Researcher: The target is a bacterial transcriptional regulator of the TetR family, with this sequence, which may be just one domain of the protein: MTWVAERLLSRVDKAADGIASPLAALEAIFMTHIDFVAQHPGAPRMIFGELQRGGDTAPKRMVQTLIRQYGERLHRLLEAGKTQGELDPALDTEAAATLFIGTIQGLVMQSLLAGDVAGIRRDAPRVFAIYRRGIGRTL

The starting design is a 73-residue minibinder: DDDDDDYSVDEMEERLEKARADDDLFAFAVMEAGMYFAALVRRGAPKSDIARMRRLAADAREENLRREARRNQ

Folding the sequences together gives this model.
Amino acid sequence: MTWVAERLLSRVDKAADGIASPLAALEAIFMTHIDFVAQHPGAPRMIFGELQRGGDTAPKRMVQTLIRQYGERLHRLLEAGKTQGELDPALDTEAAATLFIGTIQGLVMQSLLAGDVAGIRRDAPRVFAIYRRGIGRTL
Amino acid sequence: DDDDDDYSVDEMEERLEKARADDDLFAFAVMEAGMYFAALVRRGAPKSDIARMRRLAADAREENLRREARRNQ
């Protein structure tokens, strides 16, 4: 595992630690990931660049492992949220995890293109509010 | 603020040493060393740690440039 991947997963695990509500844990993870990117704006450039390289490289495989391990954490929280009645019981858990990660990646890419890393912190709560509504129970 | 306080300069040096076996992994680790150095400076780590990490990152970056030059011959 690369240093960047280890630090990100450590921050994610710490953000969720001690939070009983899976939905609250998902929100904490989302905001912590955004803060990590704001503190380390070089990390997404490195990760996206390595994923775009042709061929199979050692760092590319390590980044792919990060994505899988991150997704496993989300899957467990999303399933727990369905079981505990916080989330839509019919929620497609795999799609919800994919959307979580893809939303962060989209915010990161937009901030890199605009040269405005501070804007990612501004936008994250607003974007998560939409995601939260989409995975929640239908009244 | 930043919870990276328990990650040490010794650990980053070990990562750089292990990464030397593979050019692509080493190039990636060199960039990571630069980010770790920046994190030490931002959190006000001890001056001896900052100075040591500056030297490690600079030396690794120079070696990576030499590896890149050899690949482009």

Where is the site?

Modeller: It spans the target's N-terminal stretch from Met1 to Lys14, the region from Gln39 to Glu50, and a patch from Arg53 to Met62. It is mostly helical, with a few loop residues. All structures here are computed, and each change in binding reflects how a structure prediction model rates that variant's interface, with nothing measured.

Researcher: In the binder's first helix, Asp4 forms a salt bridge with target Arg7. What does Asp4Glu do?

Modeller: It is predicted to be very harmful, and the mutant has no reliable placement on the target. The charge is unchanged, so the extra length may be the problem.

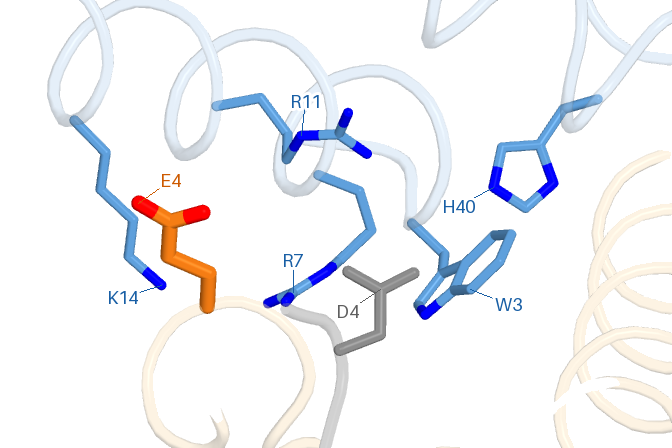
Asp4Glu overlaid on the earlier pose near target Trp3, Arg7 and His40, with the old side chain gray, the new one orange and target residues blue. In every panel, a dashed line is a polar contact in that particular model; the description keeps to bonds found in a majority of the models.

Researcher: Binder Leu25, in the third helix, rests against target Pro59 and Met62. What about Leu25Phe?

Modeller: The prediction is strongly harmful, leaving the binding mode uncertain. A rigid ring may not fit where leucine does.

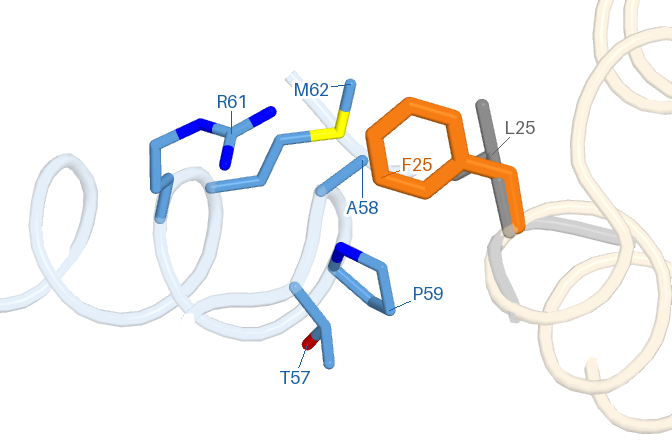
Leu25Phe on the earlier pose, with target Thr57, Pro59 and Met62.

Researcher: Further along that helix, Arg42 only grazes target Gln39 and His40. How does Arg42Leu fare?

Modeller: It is predicted to be very harmful, with no dependable complex. Such light contact hardly explains this, though a greasy side chain may suit that polar edge poorly.

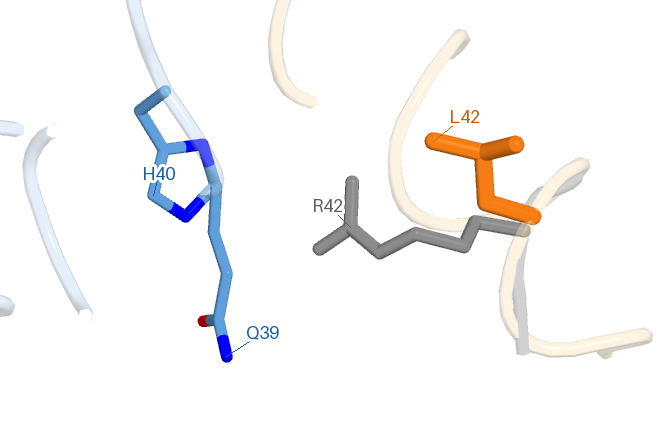
Arg42Leu on the earlier pose, beside target Gln39 and His40.

Researcher: Back at binder Asp4 and its salt bridge to target Arg7, what about Asp4Ile?

Modeller: This is predicted to do great harm, and the docking becomes uncertain. With glutamate also failing, the position seems to want something short and polar.

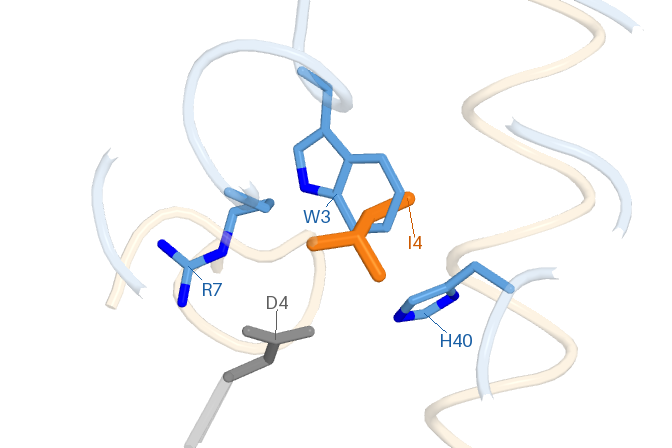
Asp4Ile on the earlier pose, near target Trp3, Arg7 and His40.

Researcher: Phe28, in the binder's third helix, lies against target Thr2, Met46, Glu50 and Pro59. What happens with Phe28Ala?

Modeller: The mutation is predicted to be severely harmful, and no trustworthy arrangement emerges. A methyl group probably cannot fill the space where the ring links separate parts of the site.

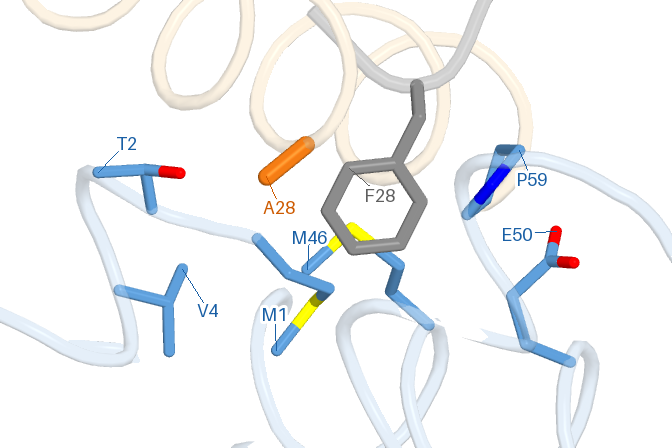
Phe28Ala with target Thr2, Met46, Glu50 and Pro59.

Researcher: One turn on, binder Glu32 contacts target Thr2, Trp3 and Val4, hydrogen bonding to the backbone of the latter two. And Glu32Ala?

Modeller: It is predicted to be very harmful, with the binder's position unresolved. A carboxylate suits the exposed backbone NH groups at the start of a helix, and alanine likely forfeits that anchor.

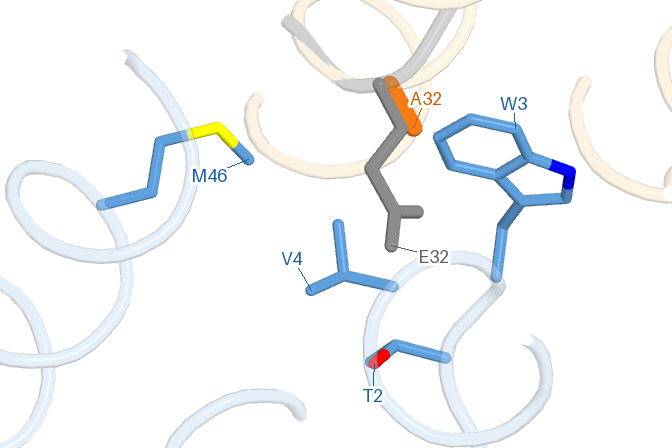
Glu32Ala on the earlier pose, with target Thr2, Trp3 and Val4.

Researcher: What does Arg42Ala do to the binder, given that arginine's faint contact with target Gln39 and His40?

Modeller: The model predicts great harm and cannot settle on a complex. Since small and larger nonpolar replacements both fail, arginine's reach or charge may matter more than its contacts suggest.

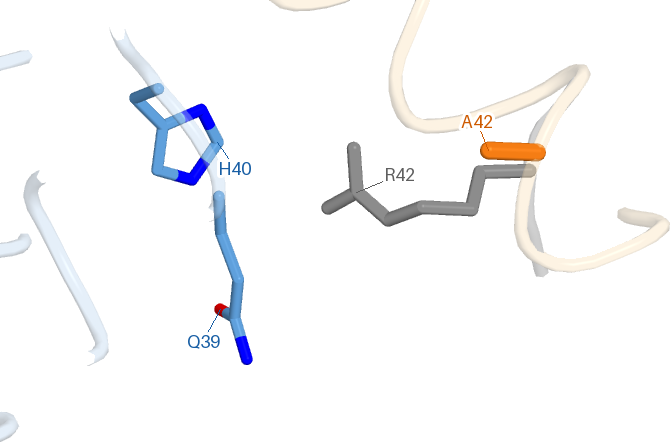
Arg42Ala on the earlier pose, beside target Gln39 and His40.

Researcher: Met31, also in the binder's third helix, leans on target Met46. What about Met31Arg?

Modeller: It is predicted to be helpful, and this mutant becomes the current lead. Arginine still leans on Met46, presumably through its hydrocarbon stem, while binder Leu25 loses contact with target Pro59. The contacts do not explain the gain. Target Glu50 is nearby and could favor a positive charge, but no salt bridge appears.

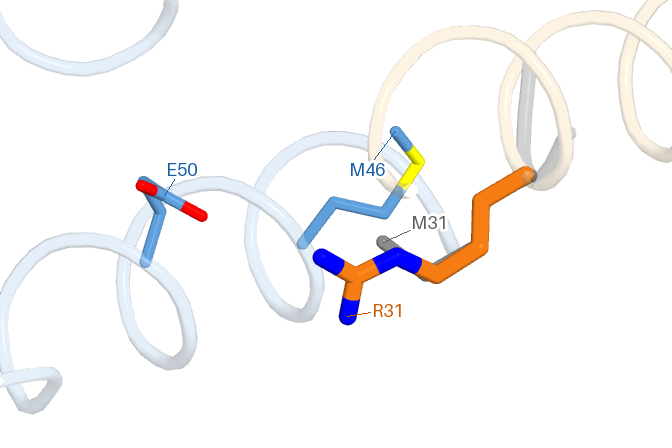
Met31Arg with target Met46 and Glu50.

Researcher: In the binder's second helix, Arg15 touches target Trp3, hydrogen bonds to the Met1 backbone and pairs with Glu6. What does Arg15Tyr do?

Modeller: The prediction is helpful, so it joins Met31Arg in the current lead. Tyrosine gives up both polar links and sits against target Thr2 and Trp3. Elsewhere, binder Asp4 gains a hydrogen bond to target His40, binder Asp6 pairs with target Lys14, and binder Leu25 regains target Pro59. A broad ring may seat the target's N-terminus better than a flexible arginine.

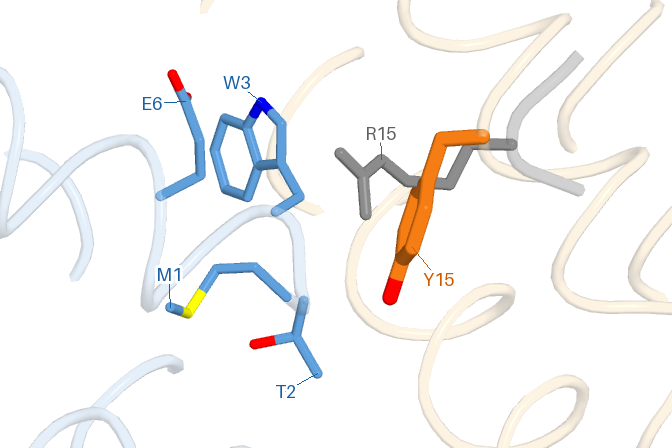
Arg15Tyr with target Met1, Thr2, Trp3 and Glu6.

Researcher: Binder Glu32 still holds the backbone of target Trp3 and Val4. How does Glu32Gln compare with the current lead?

Modeller: It is predicted to be very harmful, with no credible docking. Glutamine has nearly the same shape, which suggests that the charge or the second accepting oxygen is needed.

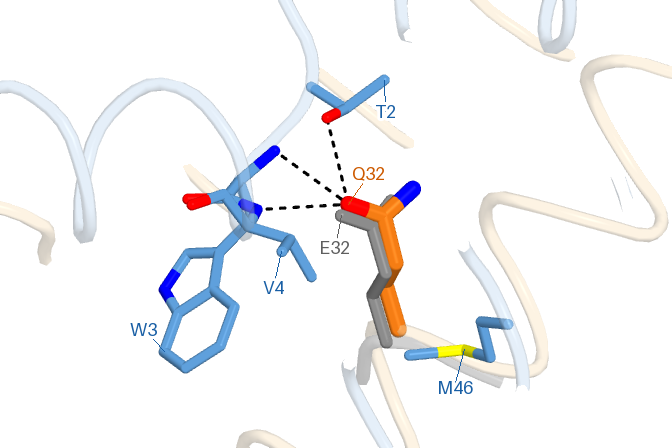
Glu32Gln with target Thr2, Trp3, Val4 and Met46.

Researcher: Ala21, in the binder's second helix, has no lasting target contact. What about Ala21Gly?

Modeller: It is predicted to be harmless but brings no gain, so alanine stays. Glycine makes no steady contact either, and any extra flexibility seems tolerated.

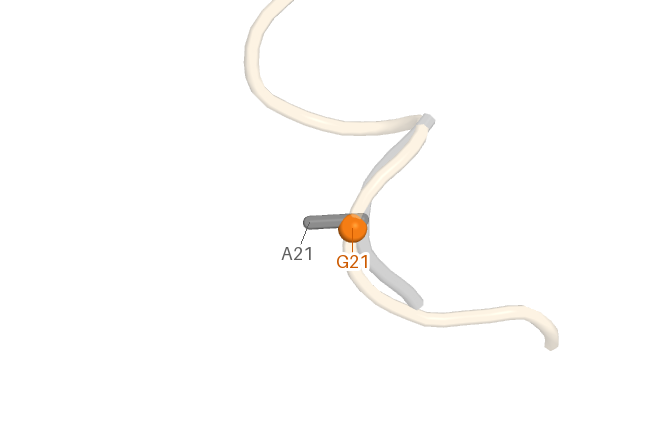
Ala21Gly, with no target residue close enough to draw.

Researcher: In the current lead's first helix, Asp3 forms salt bridges with target Arg11 and Lys14. It also rests on Arg11, hydrogen bonds to that residue's backbone, and uses its own backbone to bond with target Arg7. And Asp3His?

Modeller: The mutation is predicted to be harmless and is not carried forward. Histidine keeps only the Arg7 bond and the packing against Arg11. The lost salt bridges apparently add little, perhaps because they are exposed to water.

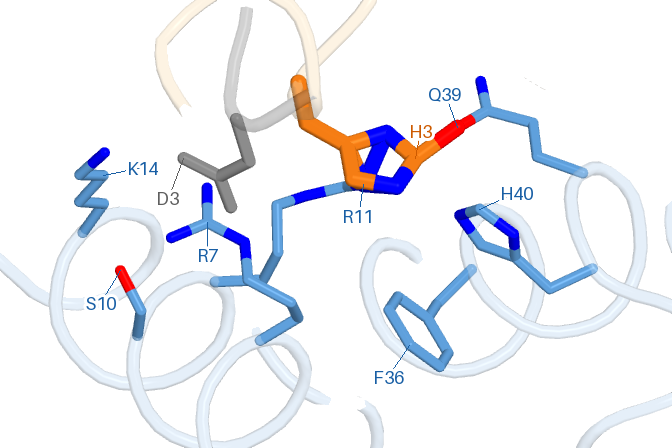
Asp3His with target Arg7, Arg11 and Lys14.

Researcher: Glu14, in the binder's second helix, makes no consistent target contact. What does Glu14Arg do?

Modeller: The predicted effect is neutral, and the current lead stands. Arginine finds no partner either, which probably explains why reversing the charge matters so little.

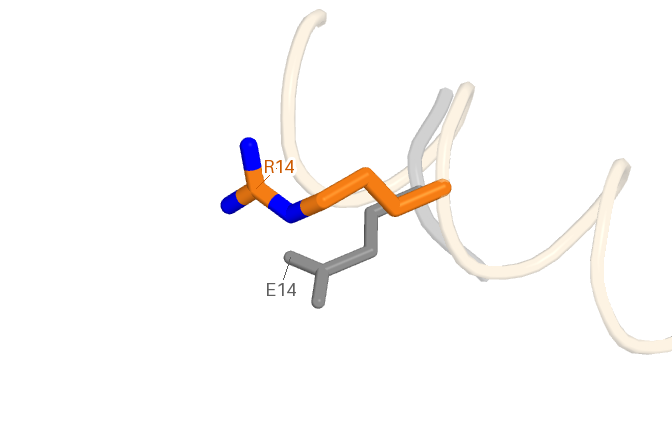
Glu14Arg, with no target residue within drawing range.

Researcher: Lys47, in the binder's fourth helix, has no steady target contact. What about Lys47Glu?

Modeller: It is predicted to be harmless, and lysine is retained. Glutamate also stays clear of the target, so this charge seems unimportant to the interface.

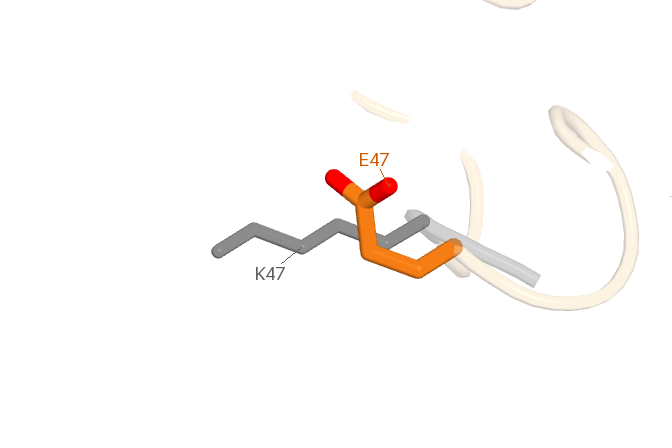
Lys47Glu, with no target residue near enough to show.

Researcher: What about Glu32Met, where the binder's glutamate meets target Thr2, Trp3 and Val4?

Modeller: Severe harm is predicted, and the complex is again ill defined. Methionine offers length but no good substitute for the backbone hydrogen bonds. All three replacements point to the carboxylate.

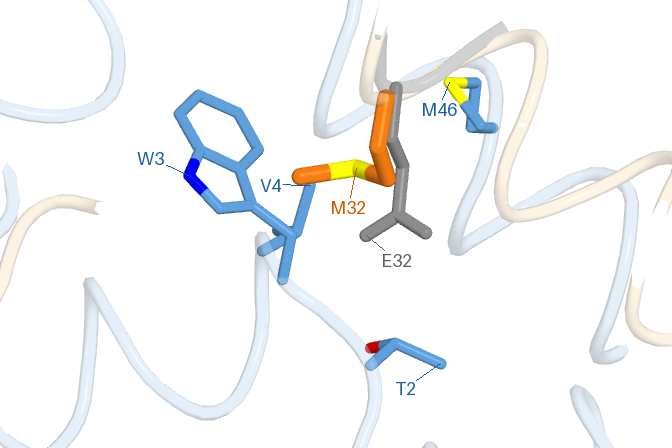
Glu32Met on the earlier pose, with target Thr2, Trp3 and Val4.

Researcher: Binder Phe28 still contacts target Thr2, Met46, Glu50 and Pro59. How does Phe28Gln fare?

Modeller: It is predicted to be harmful. Glutamine hydrogen bonds to Thr2 and keeps the other contacts except Glu50. Binder Tyr15, Glu32 and Met35 pick up contacts with target Trp3, Met46 and His40 respectively, while binder Leu25 loses target Pro59. As with alanine, the likely cost is the missing hydrophobic ring, which the additions do not repay.

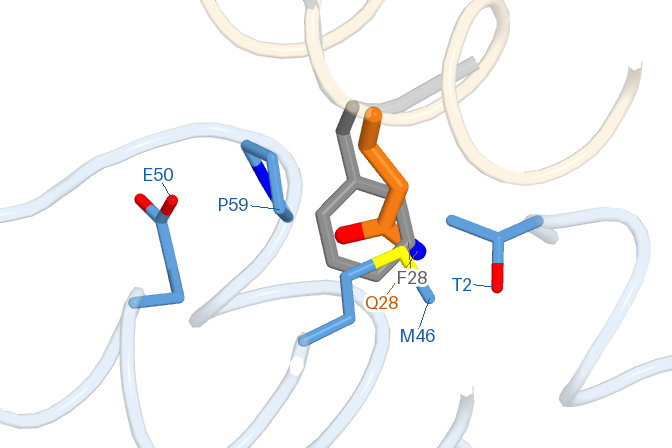
Phe28Gln with target Thr2, Met46, Glu50 and Pro59.

Researcher: In the current lead, binder Asp4 hydrogen bonds to target His40. What does Asp4Asn do?

Modeller: This mutant is predicted to be harmless, and aspartate stays. Asparagine only brushes target Lys14, while binder Asp5 pairs with target Arg7 and binder Asp3 loses its bond to that arginine. Small size and polarity may matter more than charge here, though glutamate and isoleucine were assessed in the starting design, where the contacts differ.

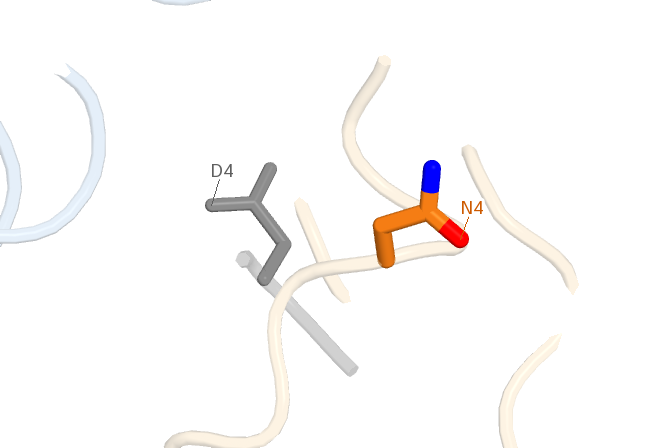
Asp4Asn with the old binder laid onto the new pose and no target residue close enough to draw.

Researcher: Binder Asp3 engages target Arg7, Arg11 and Lys14. What about Asp3Glu?

Modeller: It too is predicted to be harmless, leaving the current lead unchanged. Like histidine, glutamate loses the salt bridges and the bond to Arg11's backbone, but still rests on Arg11 and bonds to Arg7. That last bond uses the binder's backbone, which may explain the tolerance.

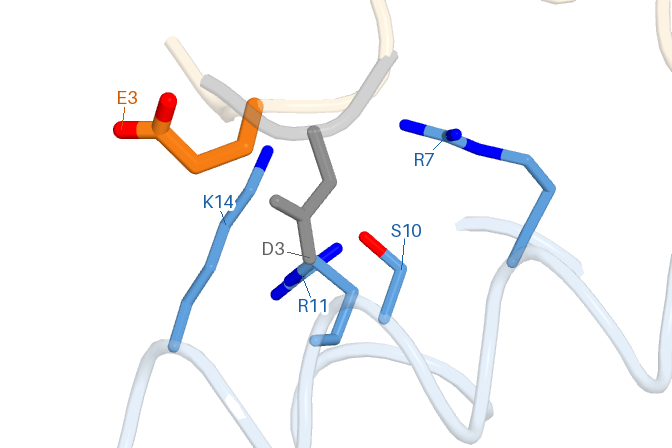
Asp3Glu with target Arg7, Ser10, Arg11 and Lys14.

Researcher: Binder Tyr15 sits against target Thr2 and Trp3. What happens with Tyr15Gln?

Modeller: It is predicted to be very harmful. Glutamine merely skims target Met1, Thr2 and Glu6, and loses Trp3. Binder Phe28 gains target Met62 as binder Leu25 loses it, and binder Glu32 adds a hydrogen bond to target Thr2. Both arginine and tyrosine reach Trp3, so covering that ring is probably this position's job.

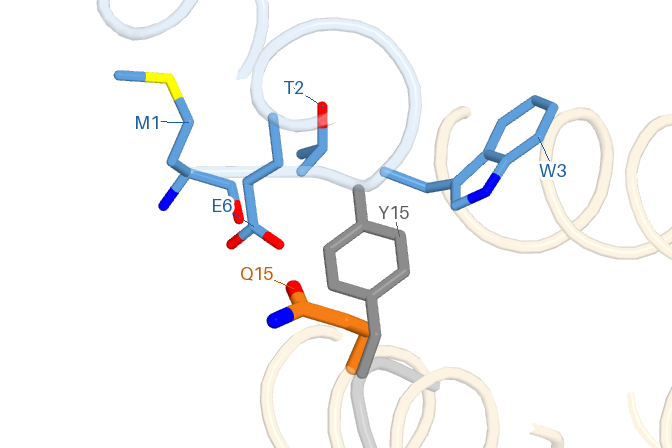
Tyr15Gln with target Met1, Thr2, Trp3 and Glu6.

Researcher: Which design is best overall?

Modeller: Met31Arg+Arg15Tyr, which has a confidently modelled interface and is predicted to bind far better than the start. Its sequence is: DDDDDDYSVDEMEEYLEKARADDDLFAFAVREAGMYFAALVRRGAPKSDIARMRRLAADAREENLRREARRNQ

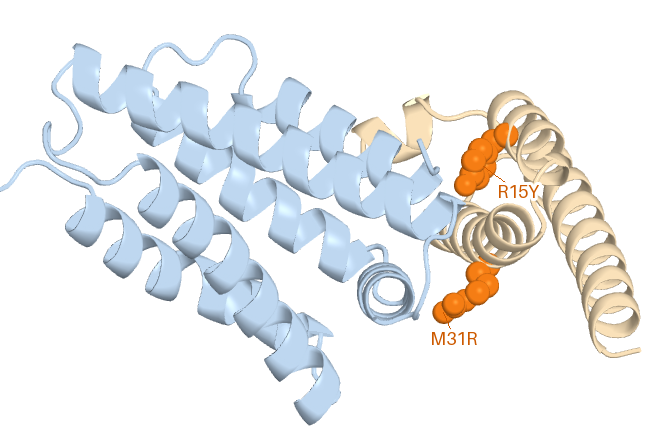
The final complex, with the target pale blue, the binder pale orange and the side chains that differ from the start as orange spheres.

Researcher: What does this target want from a binder?

Modeller: The predictions favor enclosing target Trp3, with an aromatic ring at binder position 15 and glutamate at 32 to hold the backbone of target Trp3 and Val4. Binder Tyr7, Met12, Met35 and Tyr36 also surround that tryptophan, though none was varied.

Across target Met46, Pro59 and Met62, the predictions favor phenylalanine at binder position 28, leucine at 25 and arginine at 31. They also favor arginine at 42, which in the final design hydrogen bonds to the backbone of target Gln39, and a short polar residue at 4. Binder positions 3, 14, 21 and 47 tolerate the changes tried.

The changes they disfavor in the binder are removing the carboxylate at 32, replacing the rings at 15 or 28 with smaller side chains, enlarging 4 or 25, and making 42 nonpolar.